Biochemist: The target is the 50S ribosomal protein L7ae-like protein from Bacillota: MYKKNMDKEKLEQMLNTSSKVVGSKQVLKGISDSTVRCVIVASDADAQIKKRIVAQAKAYGVEIVYVASKKRLGESAGVEVSAAAVGIVEAKA

The starting nanobody, numbered sequentially along its chain, is: QVQLVESGGGLVQAGGSLRLACIASGRTFRIQAMAWFRQAPGKEREFVAAIKWITGTTYYGESVKGRFTISRDNAKNTVYLQMNRLKPEDTAVYFCAAAKTADNIESGPEVYDFWGQGTQVTVSS

Folding the sequences together gives this model.
Amino acid sequence: MYKKNMDKEKLEQMLNTSSKVVGSKQVLKGISDSTVRCVIVASDADAQIKKRIVAQAKAYGVEIVYVASKKRLGESAGVEVSAAAVGIVEAKA
Amino acid sequence: QVQLVESGGGLVQAGGSLRLACIASGRTFRIQAMAWFRQAPGKEREFVAAIKWITGTTYYGESVKGRFTISRDNAKNTVYLQMNRLKPEDTAVYFCAAAKTADNIESGPEVYDFWGQGTQVTVSS
């Protein structure tokens, strides 16, 4: 397993400066309709979910970022539950 | 369409510094990476540096590593190239480029979808 996870401070900085979608279904939709510019995937997420998201992100050229856990990702995204993935949407005022 | 406009080129003595900027406009939401390439007379276009737009991850060509720094300002849709300890061998037209993919952005010019007109950098000995 690679230890290529983004640290907490950088993750929160990125999430605080952008709008986002939370959850694998919303992320997959956002990749296909070009609203998601970067995908954040929890390393401890279900393997099938990770595979689907990574494959679609690669097919569309979208950058993929890993973080250590679903719990941390959910907390950093401002939700009360764990999140397997978050998609960064273009931050416009 | 995306338009890229470079600035900051010029004449400088060896050992000096220059800072290039490239402003992106148009449909910039598609940009996943930006890069600098350079081309000296009679030579092929050479990769200089690249940066992933969302995360800021950087890549450098071997001939410039340690001397050049690429950075970006997302709010201004601008990428920069700080060039220090310049050598006559750095003399070239420097091109800004942007890609719609985050993959293989250090692999060569074919990955890049949009290009600027270039700015001349001349380093005298």

Structural biologist: Every structure and binding change here is a computed prediction, not a measurement.

Biochemist: Say we engineer F29W+T55S+T57I into the binder. Gain, loss, or no real change?

Structural biologist: No real change is predicted, so the start remains our baseline. In CDR1, Trp29 keeps phenylalanine's backbone hydrogen bond to the target's Arg37. In CDR2, Ser55 retains threonine's bonds to target Lys10 and Glu63 and now rests against Met14, while position 57 still only grazes Glu63. Binder Ile54 also picks up target Ile88, to no net benefit.

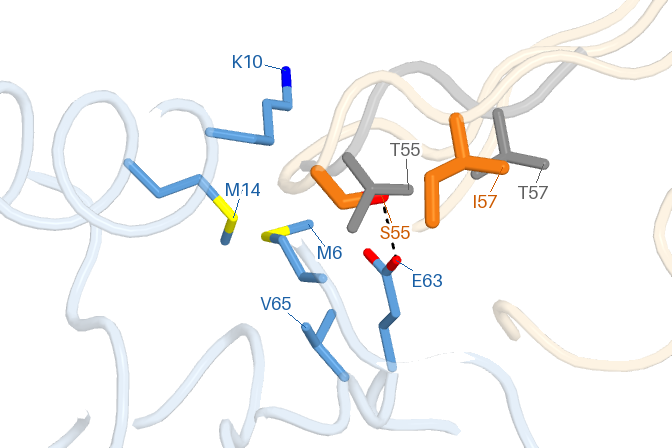
T55S and T57I near target Lys10, Met14 and Glu63, with old side chains gray, new ones orange and target residues blue. The close-ups each come from a single predicted structure, whose polar contacts are dashed; the description keeps to bonds found in a majority of the models.

Biochemist: Is T55P bad news for binding?

Structural biologist: Yes, predicted binding suffers badly, and no reliable pose emerges. Binder Thr55 hydrogen-bonds to target Glu63 and, through its backbone, to Lys10. Proline has neither a hydroxyl nor a backbone NH, and it restricts the loop, which probably disrupts that arrangement.

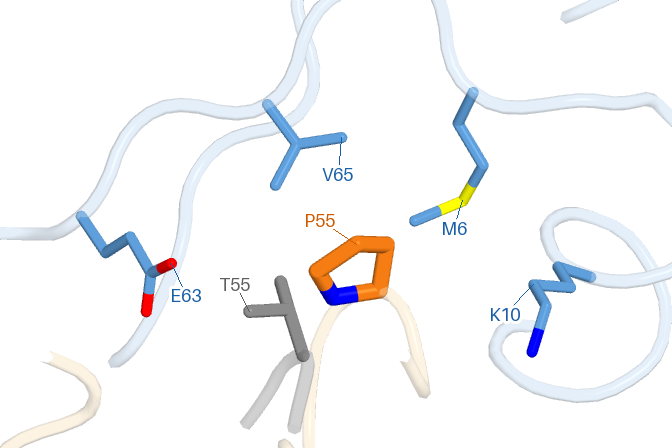
T55P with target Met6, Lys10, Glu63 and Val65.

Biochemist: Is F29I+K52R+A102N an improvement over the baseline?

Structural biologist: No, it's predicted to be a big step backward, with no trustworthy placement. In the baseline, CDR2's Lys52 and CDR3's Ala102 both lie against target Glu63, and Ala102 bonds backbone to backbone with Gly61. Larger residues might crowd that patch, but position 29 changes too, so I can't assign blame.

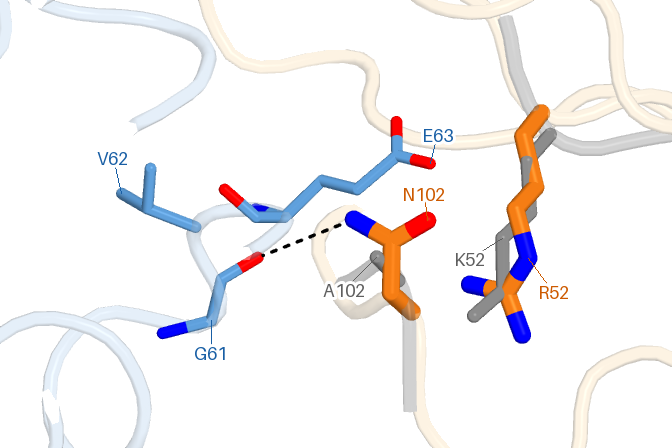
A102N and K52R with target Gly61, Val62 and Glu63.

Biochemist: With K52Y+D103Y, would you call the binder stronger or weaker?

Structural biologist: Stronger, as modelled, and this becomes the baseline. Tyr52 takes over lysine's packing against target Glu63. In CDR3, Asp103 hardly reaches the target's Lys58, whereas Tyr103 lies across Lys58, Gly61 and Val62 and hydrogen-bonds to Val62's backbone. Binder Ile54 also gains target Ile88. Tyrosine's reach and broad ring plausibly suit this meeting of helix and loop, though the two edits share the credit.

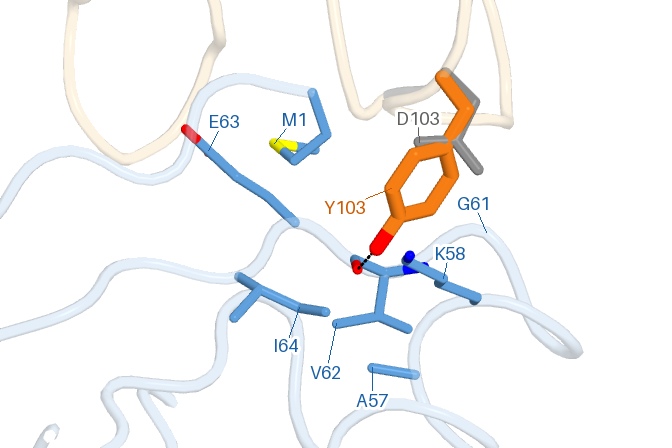
D103Y with target Lys58, Gly61 and Val62.

Biochemist: In your view, is Q32P+A102Y a gain or a loss?

Structural biologist: Seemingly a heavy loss, with no convincing predicted complex. CDR1's Gln32 hydrogen-bonds to the target backbone at Arg37 and Glu63, which proline's side chain cannot do. Tyrosine at binder position 102 also adds a large ring where the two backbones meet. Either could be enough.

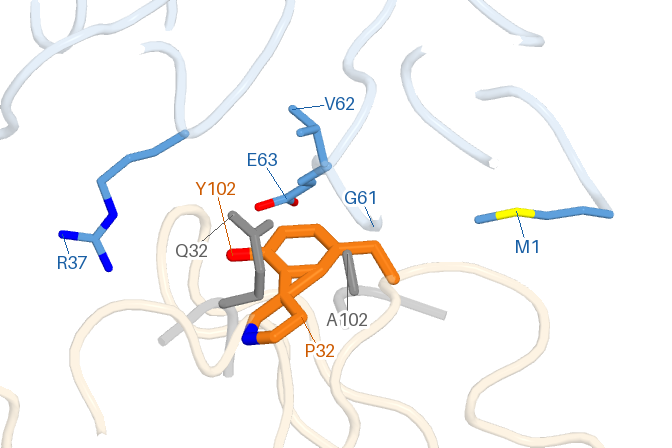
A102Y and Q32P with target Arg37, Gly61, Val62 and Glu63.

Biochemist: Suppose we put in I31T+A102T. Does binding rise, fall or hold?

Structural biologist: It falls sharply in the prediction. CDR1's Thr31 keeps the backbone bond to target Arg37, and Thr102 keeps alanine's contacts with Gly61 and Glu63. The changes lie elsewhere: binder Thr101 settles against target Gly61, while Ile54, Thr55 and Tyr103 lose their packing on the target's Ile88, Met6 and Val62, respectively. A branched residue at 102 may nudge the interface out of position.

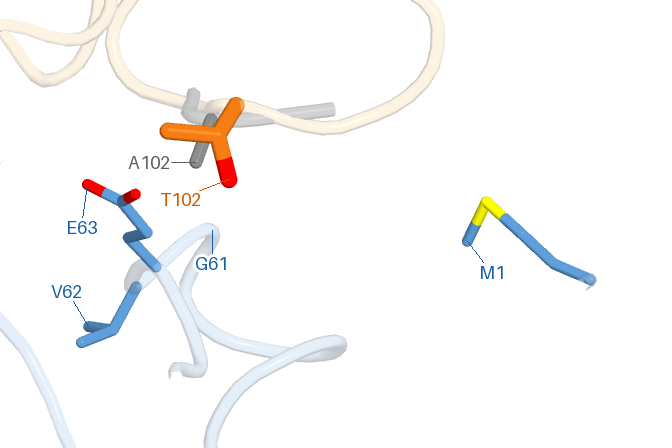
A102T with target Gly61, Val62 and Glu63.

Biochemist: Does Y52L+Y103Q spell trouble for binding?

Structural biologist: No, the prediction is neutral, and we keep both tyrosines. Leu52 still lies against target Glu63. Gln103 gives up packing on Val62 but retains the bond to its backbone, along with the Lys58 and Gly61 contacts. So rings seem optional: packing at 52 and a long hydrogen-bonding side chain at 103 may suffice.

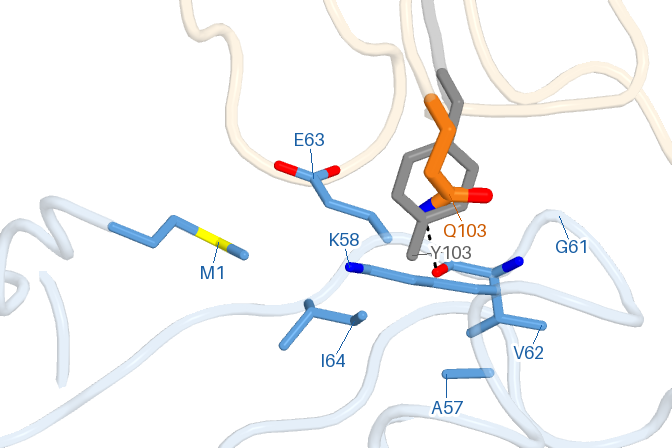
Y103Q with target Lys58, Gly61 and Val62.

Biochemist: Does T55S alone improve on the baseline?

Structural biologist: Yes, it's a predicted improvement, and we carry it forward. Ser55 keeps the hydrogen bond to target Glu63 but sheds threonine's packing on Met6 and Glu63 and its backbone bond to Lys10. Those losses don't explain a gain. Perhaps the hydroxyl sits more comfortably without the methyl, although this edit brought no net benefit in the first variant's combination.

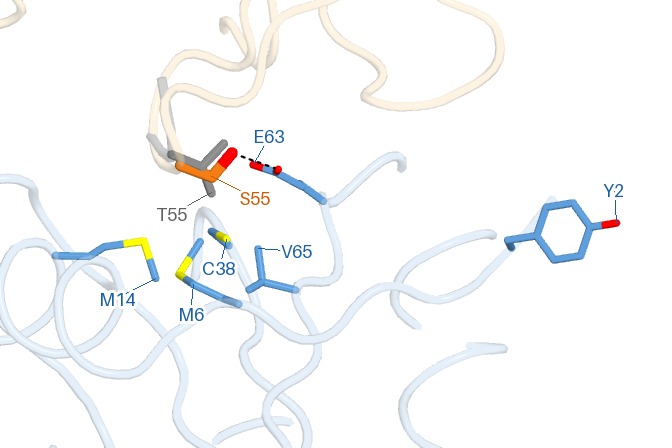
T55S with target Met6, Met14, Glu63 and Val65.

Biochemist: Would F29W by itself make a stronger or weaker binder?

Structural biologist: Neither; predicted binding is comparable, so Phe29 stays. Both residues bond to target Arg37 through their backbone, so a larger ring has little obvious to add.

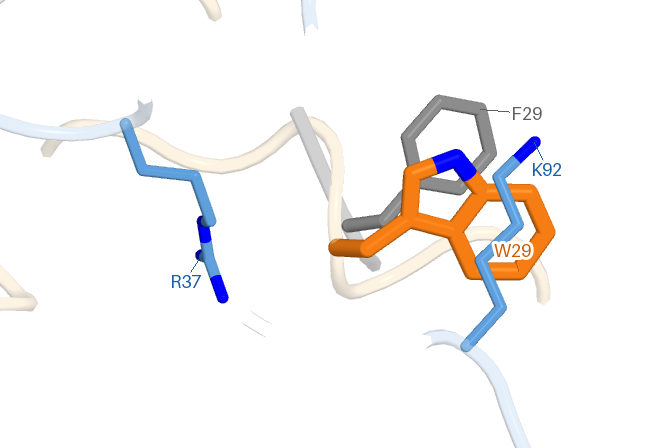
F29W with target Arg37 and Lys92.

Biochemist: Do you read Y52I+T57S as a gain or a loss?

Structural biologist: A loss, according to the prediction. Ile52 still packs against target Glu63, and Ser57, like threonine, is only marginally in contact. Binder Gln32 loses its packing on target Val62. Since leucine was tolerated at 52, isoleucine's branching near the backbone may fit less well, but the edit at 57 could also contribute.

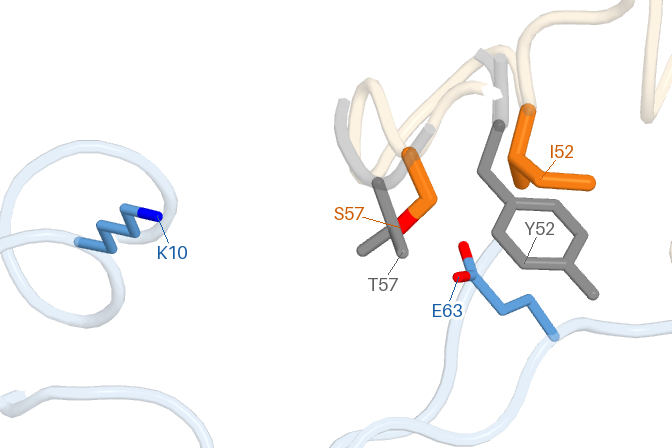
Y52I and T57S with target Lys10 and Glu63.

Biochemist: Say we make only I31T. Gain, loss, or no real change?

Structural biologist: No real change is expected, and we keep Ile31. Its bond to target Arg37 uses the backbone, which threonine supplies equally well. That points to A102T as the likelier cause of the earlier pair's drop, though the baseline has since changed.

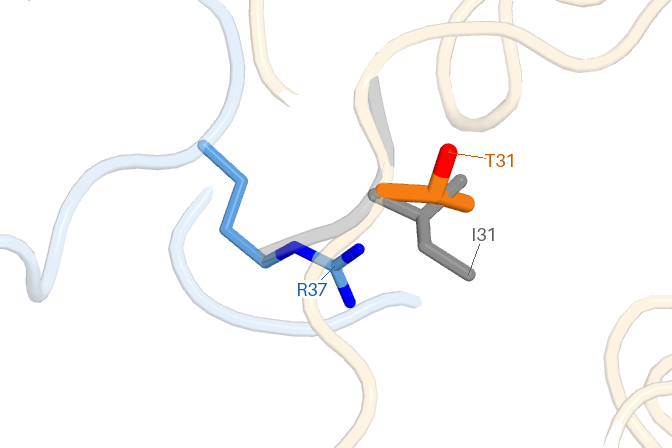
I31T with target Arg37.

Biochemist: Is W53G+S55V+Y103R bad news?

Structural biologist: Yes, binding is predicted to suffer greatly, and the binder finds no dependable pose. Trp53 only brushes target Arg37, but glycine could loosen CDR2. Valine removes the hydroxyl that bonds to target Glu63, and Arg103 would bring positive charge near target Lys58. These explanations can't be separated here.

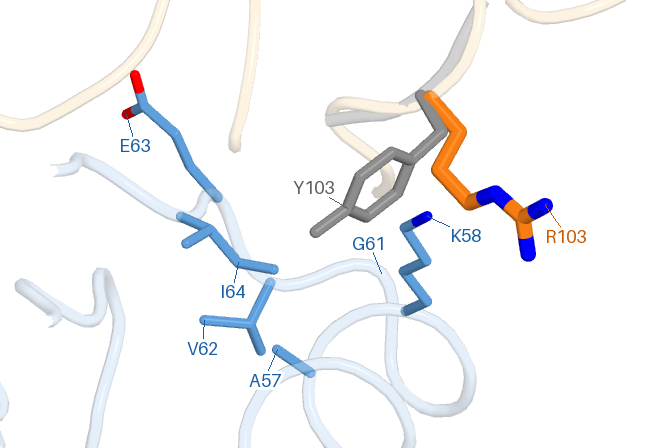
Y103R, with the variant laid onto the earlier design's pose, beside target Lys58, Gly61 and Val62.

Biochemist: Is T101S an improvement over the baseline?

Structural biologist: No, it's on par in the prediction and isn't adopted. Either side chain at this CDR3 position just skims target Gly61, so removing a methyl changes little.

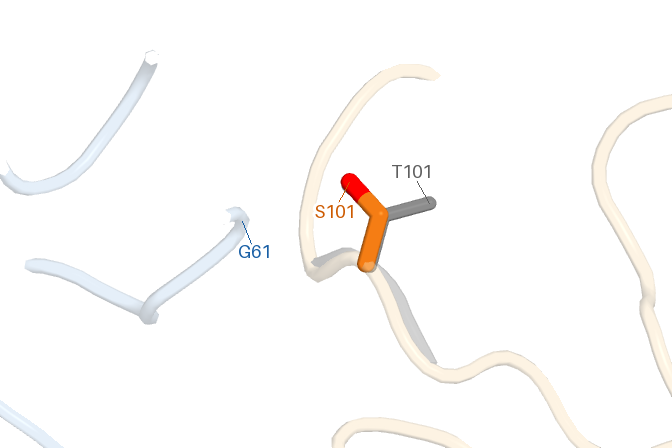
T101S with target Gly61.

Biochemist: If we make Q32K, is the binder stronger or weaker?

Structural biologist: Much weaker, as modelled. Gln32 bonds to the target backbone at Arg37 and Glu63 and packs against Gly61 and Val62. Lys32 loses those bonds and makes only glancing contact with Arg37, Tyr60 and Gly61. Glutamine's neutral amide can both donate and accept hydrogen bonds. Lysine can only donate, and its charge may be unwelcome beside Arg37.

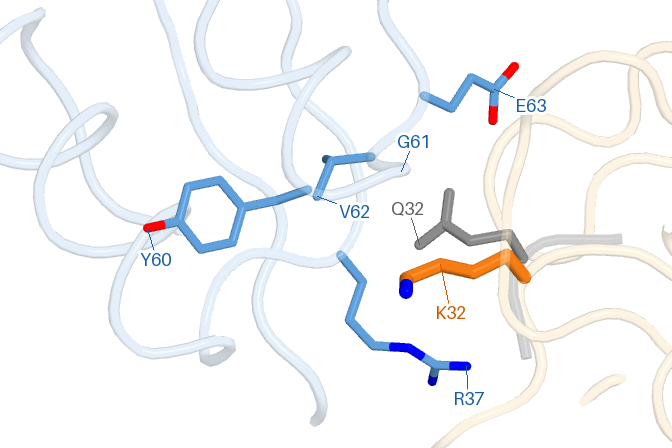
Q32K with target Arg37, Tyr60, Gly61, Val62 and Glu63.

Biochemist: Would you count Y52Q+S55A as a gain or a loss?

Structural biologist: A large predicted loss. Gln52 still lies against target Glu63, but Ala55 has no hydroxyl to offer it. New bonds form from the binder's backbone, at 55 to target Lys10 and Glu63 and at 54 to Glu63, while Gln32 and Ile54 lose packing on target Val62 and Ile88. I suspect the missing hydroxyl, though a more polar residue at 52 may also cost something.

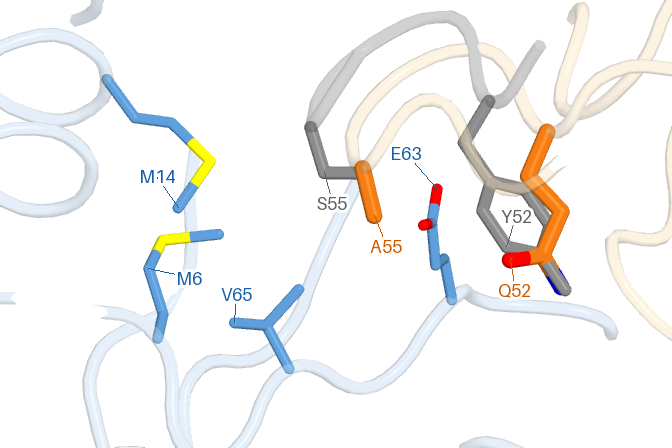
S55A and Y52Q with target Met6, Met14, Glu63 and Val65.

Biochemist: Say we engineer Q32K+Y103S. What happens to binding?

Structural biologist: A steep loss is predicted, with no credible pose. Q32K is already damaging alone, and serine is probably too short to reproduce Tyr103's bond to the target's Val62 backbone. Its separate cost is unknown.

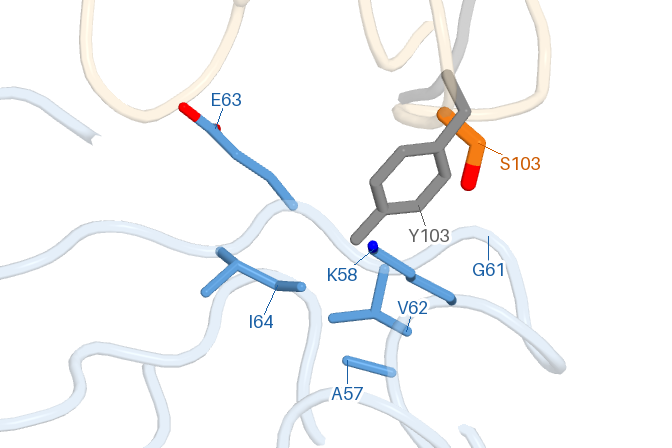
Y103S with target Lys58, Gly61 and Val62.

Biochemist: Is F29W+T57I+T101S bad news for binding?

Structural biologist: No, good news: predicted binding rises, and this becomes the baseline. Trp29 keeps the backbone bond to target Arg37, while Ile57 and Ser101 remain at the fringes of Glu63 and Gly61. Binder Gln32 even loses its packing on target Val62, so the contacts don't explain the gain. F29W and T101S are each neutral alone, which suggests T57I or a combined effect, but T57I is never isolated.

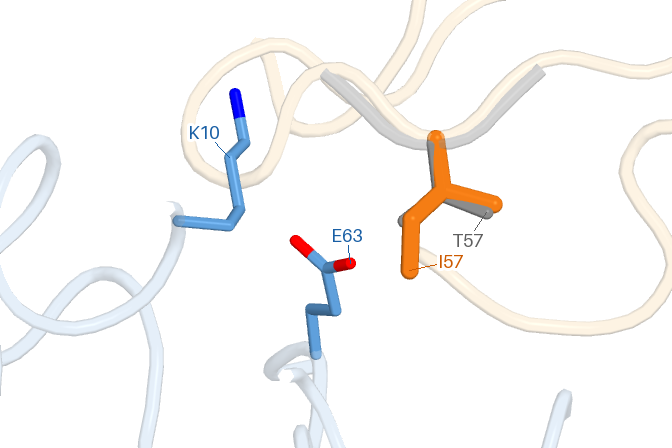
T57I with target Lys10 and Glu63.

Biochemist: Which design is best overall?

Structural biologist: That last one, carrying F29W+K52Y+T55S+T57I+T101S+D103Y. It has a confidently modelled interface and is predicted to bind far better than the start: QVQLVESGGGLVQAGGSLRLACIASGRTWRIQAMAWFRQAPGKEREFVAAIYWISGITYYGESVKGRFTISRDNAKNTVYLQMNRLKPEDTAVYFCAAAKSAYNIESGPEVYDFWGQGTQVTVSS

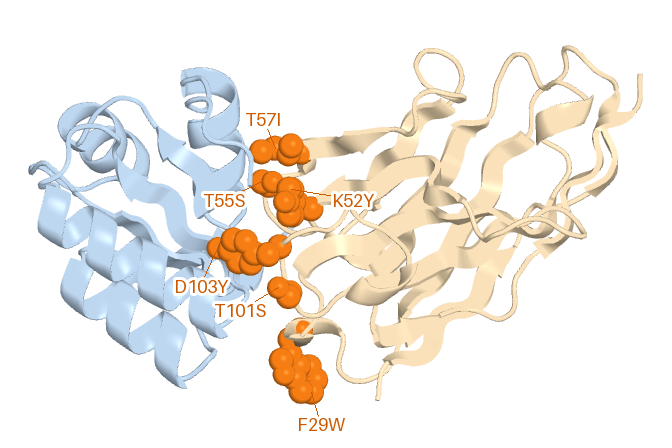
The final complex, with the target pale blue, the binder pale orange and side chains that differ from the start as orange spheres.

Biochemist: So what does this target want from a binder?

Structural biologist: The predictions favor a binder that grips the target's Gly61 to Glu63 loop and the strand at Arg37, largely by hydrogen bonds. They favor glutamine at binder position 32, bridging both stretches of target backbone, and a small hydroxyl at 55 for Glu63, with serine ahead of threonine. Alanine at 102 allows backbone pairing with Gly61. Position 103 suits a long side chain that covers Lys58 and bonds to Val62's backbone, either tyrosine or glutamine.

At binder position 52, tyrosine or leucine packs acceptably against target Glu63. Ile54, never varied, supplies packing on target Arg37, Cys38 and Ile88. Positions 29 and 31 bond through their backbones and, like the peripheral 101, tolerate some substitution.

The clearest things to avoid are lysine at 32 and proline at 55. Enlarging 102 or otherwise removing the hydroxyl at 55 also accompanies large predicted losses each time, though always alongside other edits.